How does a small helical binder hold a surface where exposed hydrophobic side chains lie beside positive charges? The first call for close nonpolar packing, while the second need polar partners to make up for any water they lose. The target here is an L7Ae/L30e/S12e/Gadd45 domain-containing ribosomal protein from Eubacteriales, and the binder has 75 residues. All structures and binding outcomes below are computer predictions, with nothing measured.

Target sequence: MKNPKIDAYIGFAARSRNCLGGFTGVEGAIKSKKAKLVIGDVLLKENTREKLQRMCQMHGVPIIYLEEPGSAAGKHNNLCLAILDHGLAQAIRKAYEAQGVKHDGKDR

Starting binder: SLREFFDLLLQAEDDEEFYRAMREIAEQYDFEEVERLIDEFLESLEEEGDTEESRRIRRALTRLFIFLMDEQDNQ

In the starting model, the binder's third helix sets Ile38 and Leu42 against target Phe12, and forms salt bridges from Glu35 and Asp39 to target Arg15 and from Glu46 to target Arg17. Its fourth helix lays Thr62, Phe65, Ile66 and Met69 across the patch formed by target Ala8, Tyr9, Phe12, Gly87 and Leu88, and pairs Asp73 with target Lys5. Every swap is in the binder, and each mutant is built on and compared with the running best, initially this design.

Status of I38L/L42F/L61H/I66M: predicted affinity greatly diminished versus the running best. The model cannot place this mutant reliably. Binder positions 38, 42 and 61 all border target Phe12, and Ile66 covered target Gly87 and Leu88. Reshaping so much packing at once may spoil the fit, though no single swap can be blamed.

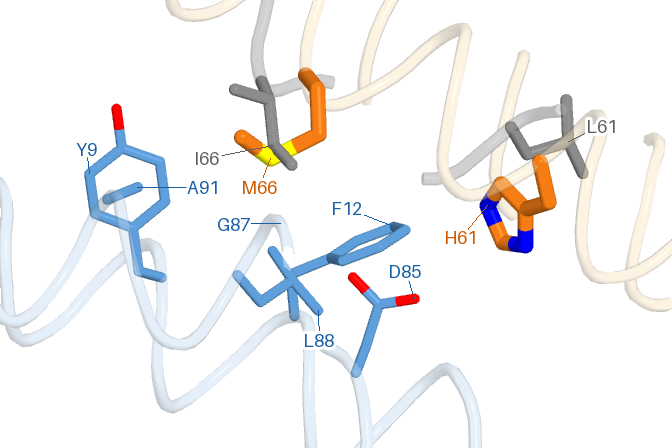
I66M and L61H near target Phe12, Gly87 and Leu88, with old side chains in gray, new ones in orange and target residues in blue. These views use one predicted model apiece and draw its polar contacts as dashes; only those that persist from model to model count as bonds in the text.

The E35N/E46K/T62I/D73N substitutions sharply reduce predicted affinity for the target. The salt bridges from the replaced acids vanish: Asn35 only hydrogen-bonds to target Arg15, Asn73 rests against target Lys5, and Lys46 puts a positive charge against target Arg17, which binder Arg58 no longer touches. Ile62 keeps the old packing and adds target Asp85, so lost charge pairing is the likelier cause.

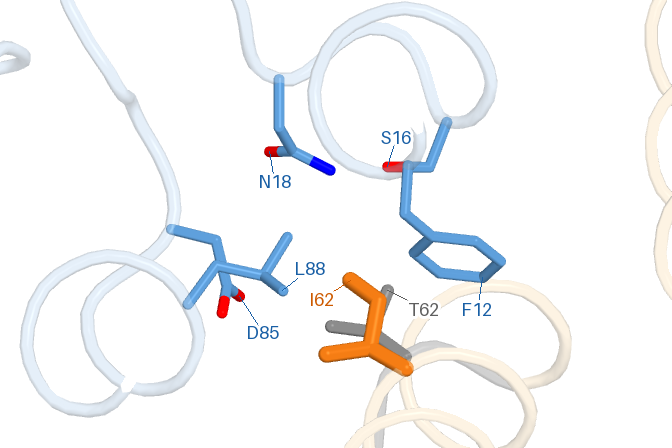
T62I among target Phe12, Asp85 and Leu88.

The binder is altered by E46D/L61A. Its modelled grip on the target is thereby loosened considerably. The shorter Asp46 still pairs with target Arg17, and Ala61 grazes target Phe12 much as leucine did. Binder Leu42 loses touch with target Arg15, but that seems little to account for such a drop.

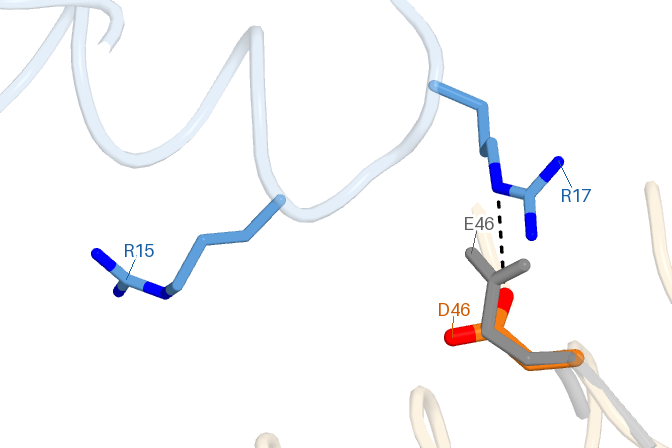
E46D beside target Arg15 and Arg17.

For the L42N/T62V variant, the computed strength of binding shrinks greatly. Leu42 spanned target Phe12, Arg15 and Ser16, whereas the polar Asn42 meets only Ser16. Val62 keeps target Leu88 but trades Phe12 for Asp85. Binder Ile66 gains target Ala91, yet both swapped positions have left the Phe12 ring, which plausibly matters more.

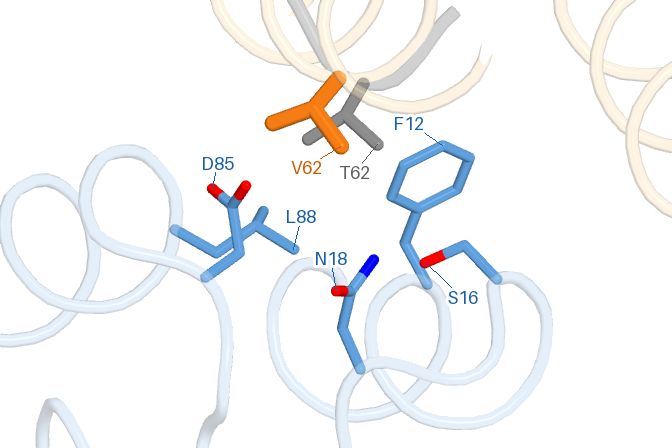
T62V with target Phe12, Asp85 and Leu88.

If F65L/D73E is applied to the binder, binding is predicted to go down steeply. Glu73 preserves the salt bridge to target Lys5. The Phe65 ring lay across target Ala8, Tyr9 and Phe12, while leucine reaches only Phe12, so the smaller hydrophobic footprint is the main suspect.

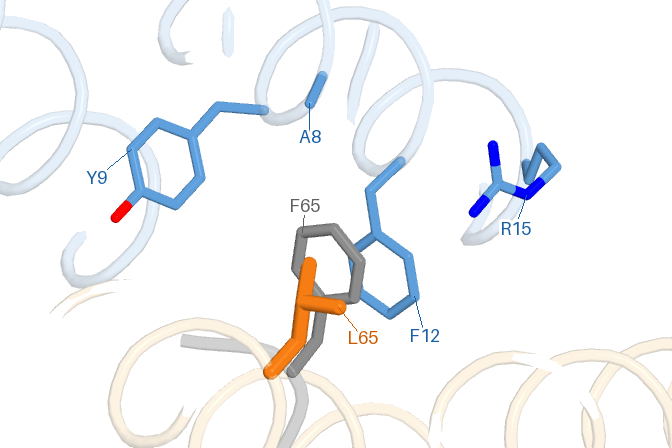
F65L facing target Ala8, Tyr9 and Phe12.

Status of M69W/D73V: predicted affinity far below the running best. Trp69 meets the same target residues as methionine, namely Lys5, Ala8 and Tyr9, but Val73 cannot pair with Lys5. Binder Asp70 takes over that salt bridge and hydrogen-bonds to target Tyr9. This may be a poor replacement, or the rigid indole may fit less well than the flexible methionine.

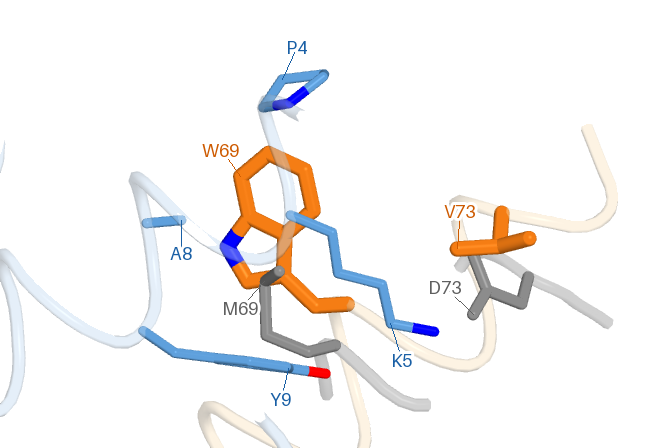
M69W and D73V near target Lys5, Ala8 and Tyr9.

The D15E/E46D/L61A/F65Y substitutions reduce expected affinity for the target. Binder position 15, on the second helix, has no lasting target contact with either acid. Asp46 keeps its salt bridge to target Arg17 and adds packing and a backbone hydrogen bond there, while Ala61 still skims target Phe12. Tyr65 holds target Tyr9 and Phe12 but loses Ala8, and binder Leu42 loses target Arg15. The drop is milder than with E46D/L61A alone, for reasons these contacts leave unclear.

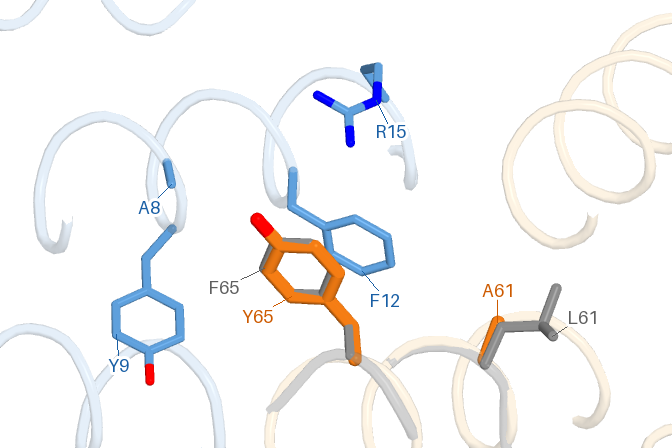
F65Y and L61A near target Ala8, Tyr9 and Phe12.

The binder is altered by V34S/E46D. Its predicted grip is thereby tightened, and this mutant becomes the running best. Position 34, on the third helix, has no steady contact with the target as valine or serine, and Asp46 bridges to target Arg17 as glutamate did. The contacts do not explain the gain, and neither swap can claim it alone. Since Asp46 is acceptable here, suspicion for its earlier losses shifts toward L61A.

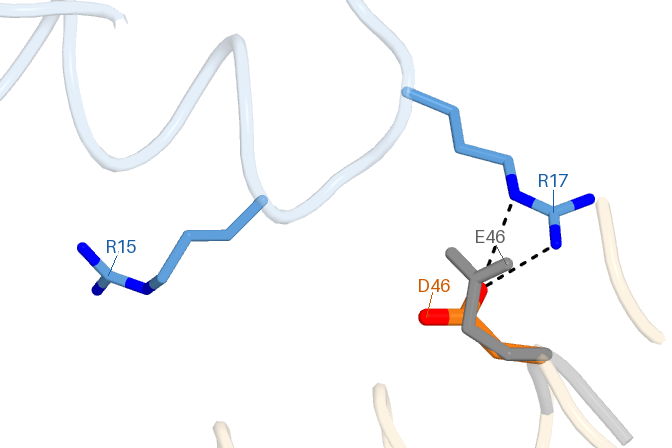
E46D next to target Arg15 and Arg17.

For the E35K/T62S/F65M/D70E variant, predicted binding strength shrinks sharply. Lys35 replaces a salt bridge with a like charge beside target Arg15. Ser62 keeps target Leu88 but loses Phe12. Met65 keeps Phe12 but loses target Tyr9, both of which Phe65 touches in the running best. Glu70 merely brushes target Lys5, Tyr9 and Lys94. Repulsion and thinner packing probably add together.

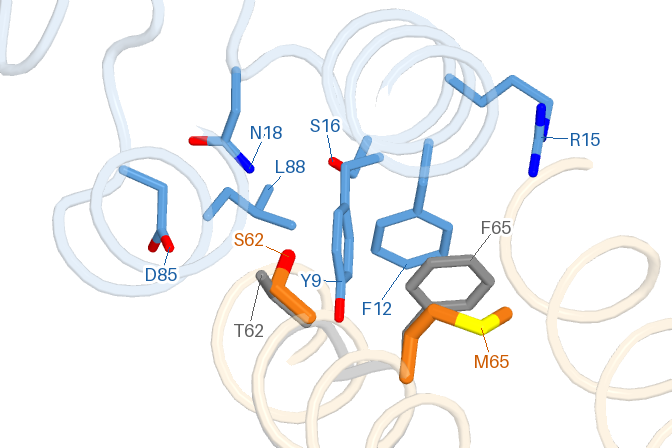
T62S and F65M around target Tyr9, Phe12 and Leu88.

If E35N/D39Y/R58A/I66Y is applied, computed binding goes down a long way, and no trustworthy complex emerges. Both acids that paired with target Arg15 are gone, as is the binder arginine that lay against target Arg17. Tyrosine may also be too bulky where Ile66 sat close to target Gly87 and Leu88.

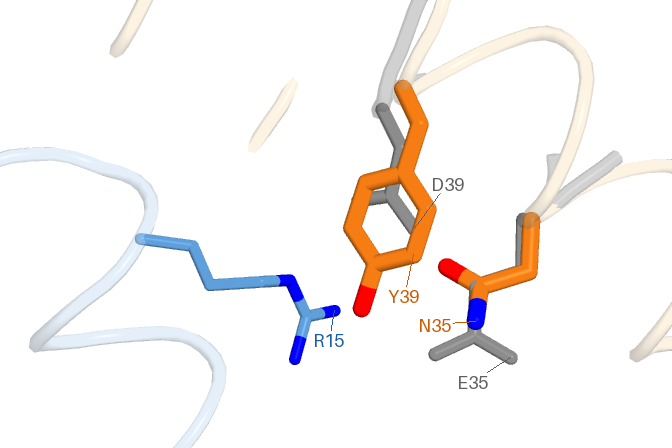
D39Y and E35N beside target Arg15, with the mutant overlaid on the running best's pose.

Status of L42F/D46E/L61F/F65M: predicted affinity much diminished. Its position on the target is uncertain, so new contacts cannot be read. Glu46 restores an acid that already paired with target Arg17 at the start. The other swaps add two rings and remove one around target Phe12, making disturbed packing the more plausible cause.

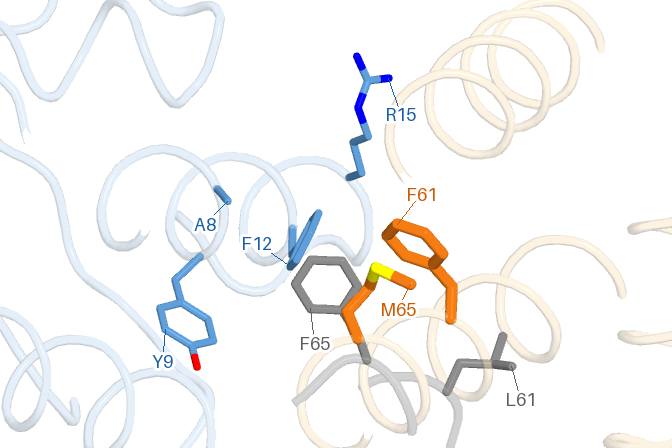
F65M and L61F near target Tyr9 and Phe12.

The I38P/D39N/T62S/F65W substitutions strongly reduce modelled affinity and leave the binding geometry unresolved. Proline tends to break a helix, here just where Ile38 met target Phe12, and Asn39 lacks the charge that paired with target Arg15. Ser62 and Trp65 also shrink one neighbor of Phe12 and enlarge another. Any of these could contribute.

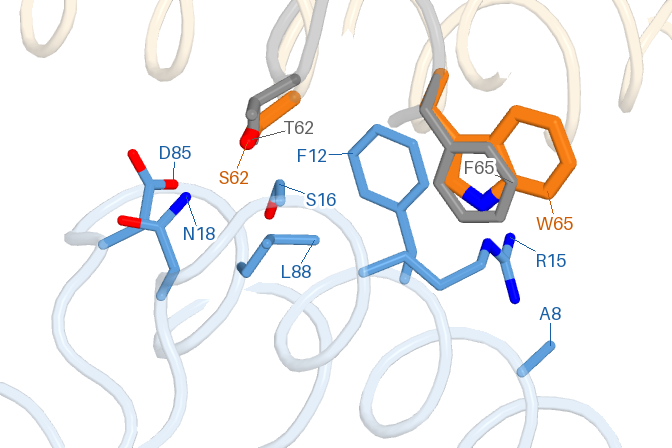
F65W and T62S near target Phe12 and Leu88.

The binder is altered by D15E/L61A. Its predicted grip is thereby loosened greatly. Binder Glu15 stays clear of the target, and position 61 only grazes target Phe12 before and after. The contacts offer no explanation, although Leu61 might support the binder's own helix packing in a way that alanine cannot.

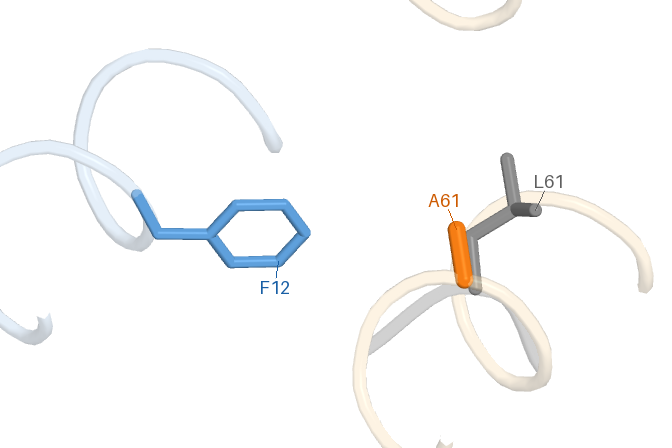
L61A beside target Phe12.

For the L42T/T62Y/F65L/M69F variant, expected binding strength shrinks drastically, with no dependable docking. Leu42, Thr62 and Phe65 all packed on target Phe12, and Met69 lay along target Lys5, Ala8 and Tyr9. Making two of these smaller and two aromatic probably destroys the match in shape.

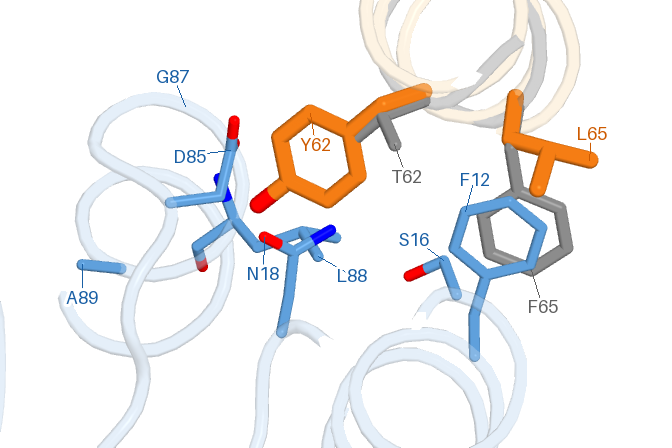
T62Y and F65L near target Phe12 and Leu88, with the mutant superimposed on the running best's pose.

If I38A/D46N/D50E/F65L is applied, predicted binding falls far, and the model settles on no convincing arrangement. Ala38 and Leu65 offer less surface to target Phe12 and Tyr9, and neutral Asn46 cannot form the salt bridge to target Arg17. Those losses seem likelier to matter than the swap at binder Asp50, a loop residue that made no steady contact.

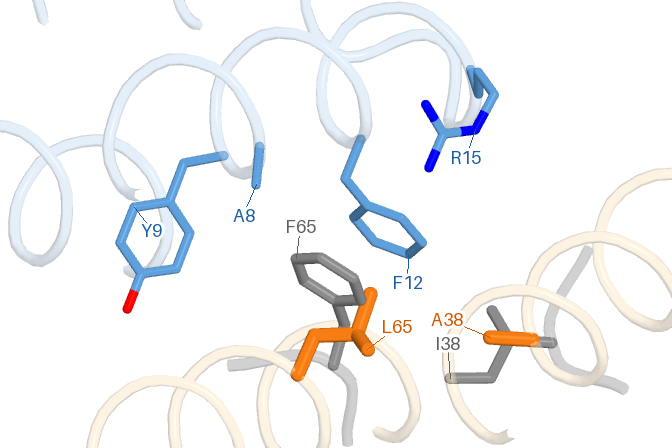
F65L and I38A near target Tyr9, Phe12 and Arg15.

Status of D39S/L42Q/T62A/F65T: computed affinity heavily diminished. Here too the placement is unreliable. Ser39 removes an acid from target Arg15, while the other swaps leave smaller or more polar side chains facing target Phe12, presumably giving it little nonpolar cover.

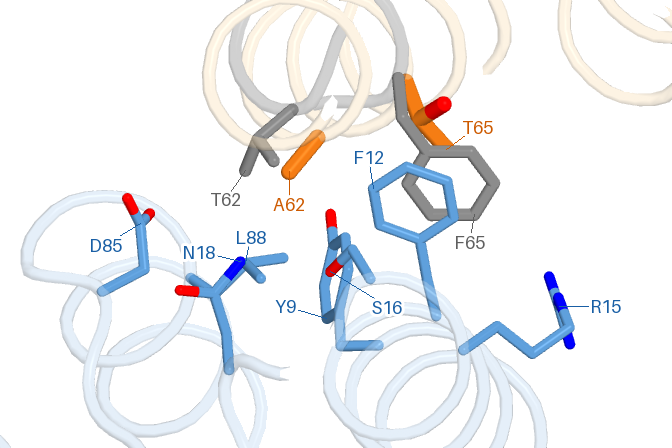
T62A and F65T around target Tyr9, Phe12 and Leu88.

The D14T/G49P/T62V/D70E substitutions enhance predicted affinity for the target, and this mutant becomes the running best. Val62 packs on target Phe12 and Leu88 as threonine did, with a methyl replacing the hydroxyl, which should suit these hydrophobic partners. Its contrast with L42N/T62V suggests that Asn42 was the trouble there. Glu70 lightly touches target Tyr9 and Lys94, where aspartate had no steady contact. Thr14 and Pro49 lie in binder loops off the interface, and proline may stiffen its loop. The credit belongs to the four together.

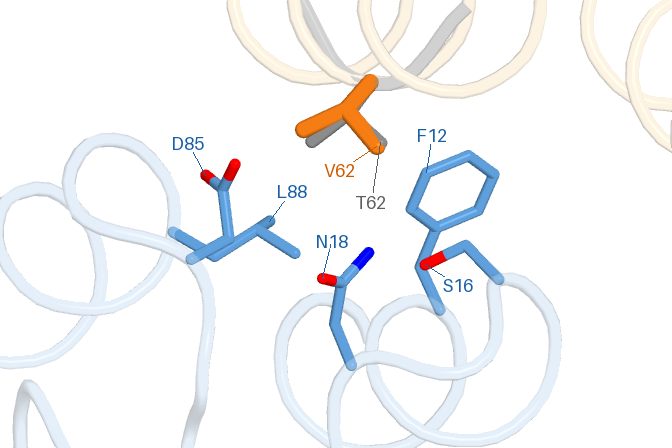
T62V facing target Phe12 and Leu88.

The binder is altered by D30P/L61A. Its modelled grip is thereby loosened. Binder position 30 is in a loop and makes no lasting target contact either way, while Ala61, like leucine, hardly reaches target Phe12. The contacts again give no reason. Every mutant carrying L61A loses ground, which suggests a supporting role for the leucine, though that swap is never tested alone.

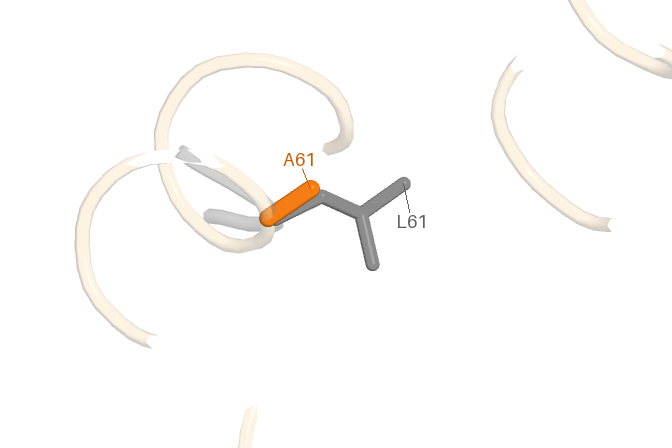
L61A, with no target residue near enough to be drawn.

The best design overall carries D14T/V34S/E46D/G49P/T62V/D70E. It is predicted to bind better than the start, and its modelled interface is confident.

Final binder: SLREFFDLLLQAETDEEFYRAMREIAEQYDFEESERLIDEFLESLDEEPDTEESRRIRRALVRLFIFLMEEQDNQ

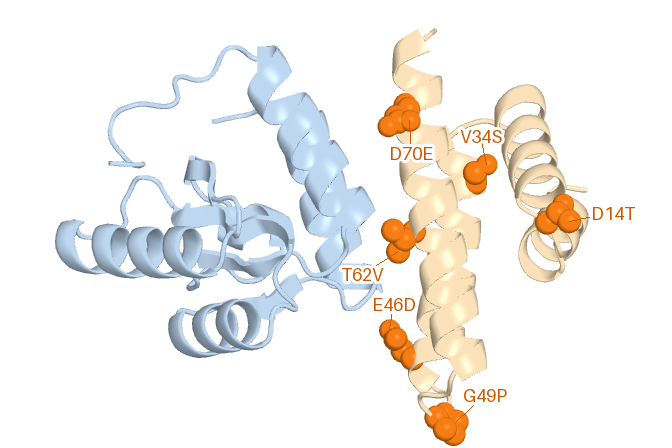
The whole final complex, with the target in pale blue, the binder in pale orange and side chains that differ from the start as orange spheres.

The predictions favor a binder that surrounds target Phe12 with well-fitted hydrophobic side chains: Ile38, Leu42, a compact Val62 that also meets target Leu88, and an aromatic Phe65 that also meets target Tyr9. Binder Ile66 covers target Gly87 and Leu88, Met69 lies along target Lys5, Ala8 and Tyr9, and Leu61 appears worth keeping despite its faint contact. Around this core they favor acids facing the target's positive charges, with Glu35 and Asp39 at Arg15, Asp46 at Arg17 and Asp73 at Lys5.

They disfavor neutralizing or reversing those acids, proline within the third helix, polar or undersized replacements for Ile38, Leu42 and Phe65, and extra aromatic bulk in the packed core. Because the swaps always come in groups, these are trends across mutants. The predicted gains come with the charge pairs and hydrophobic core intact, from conservative swaps at the interface combined with changes outside it.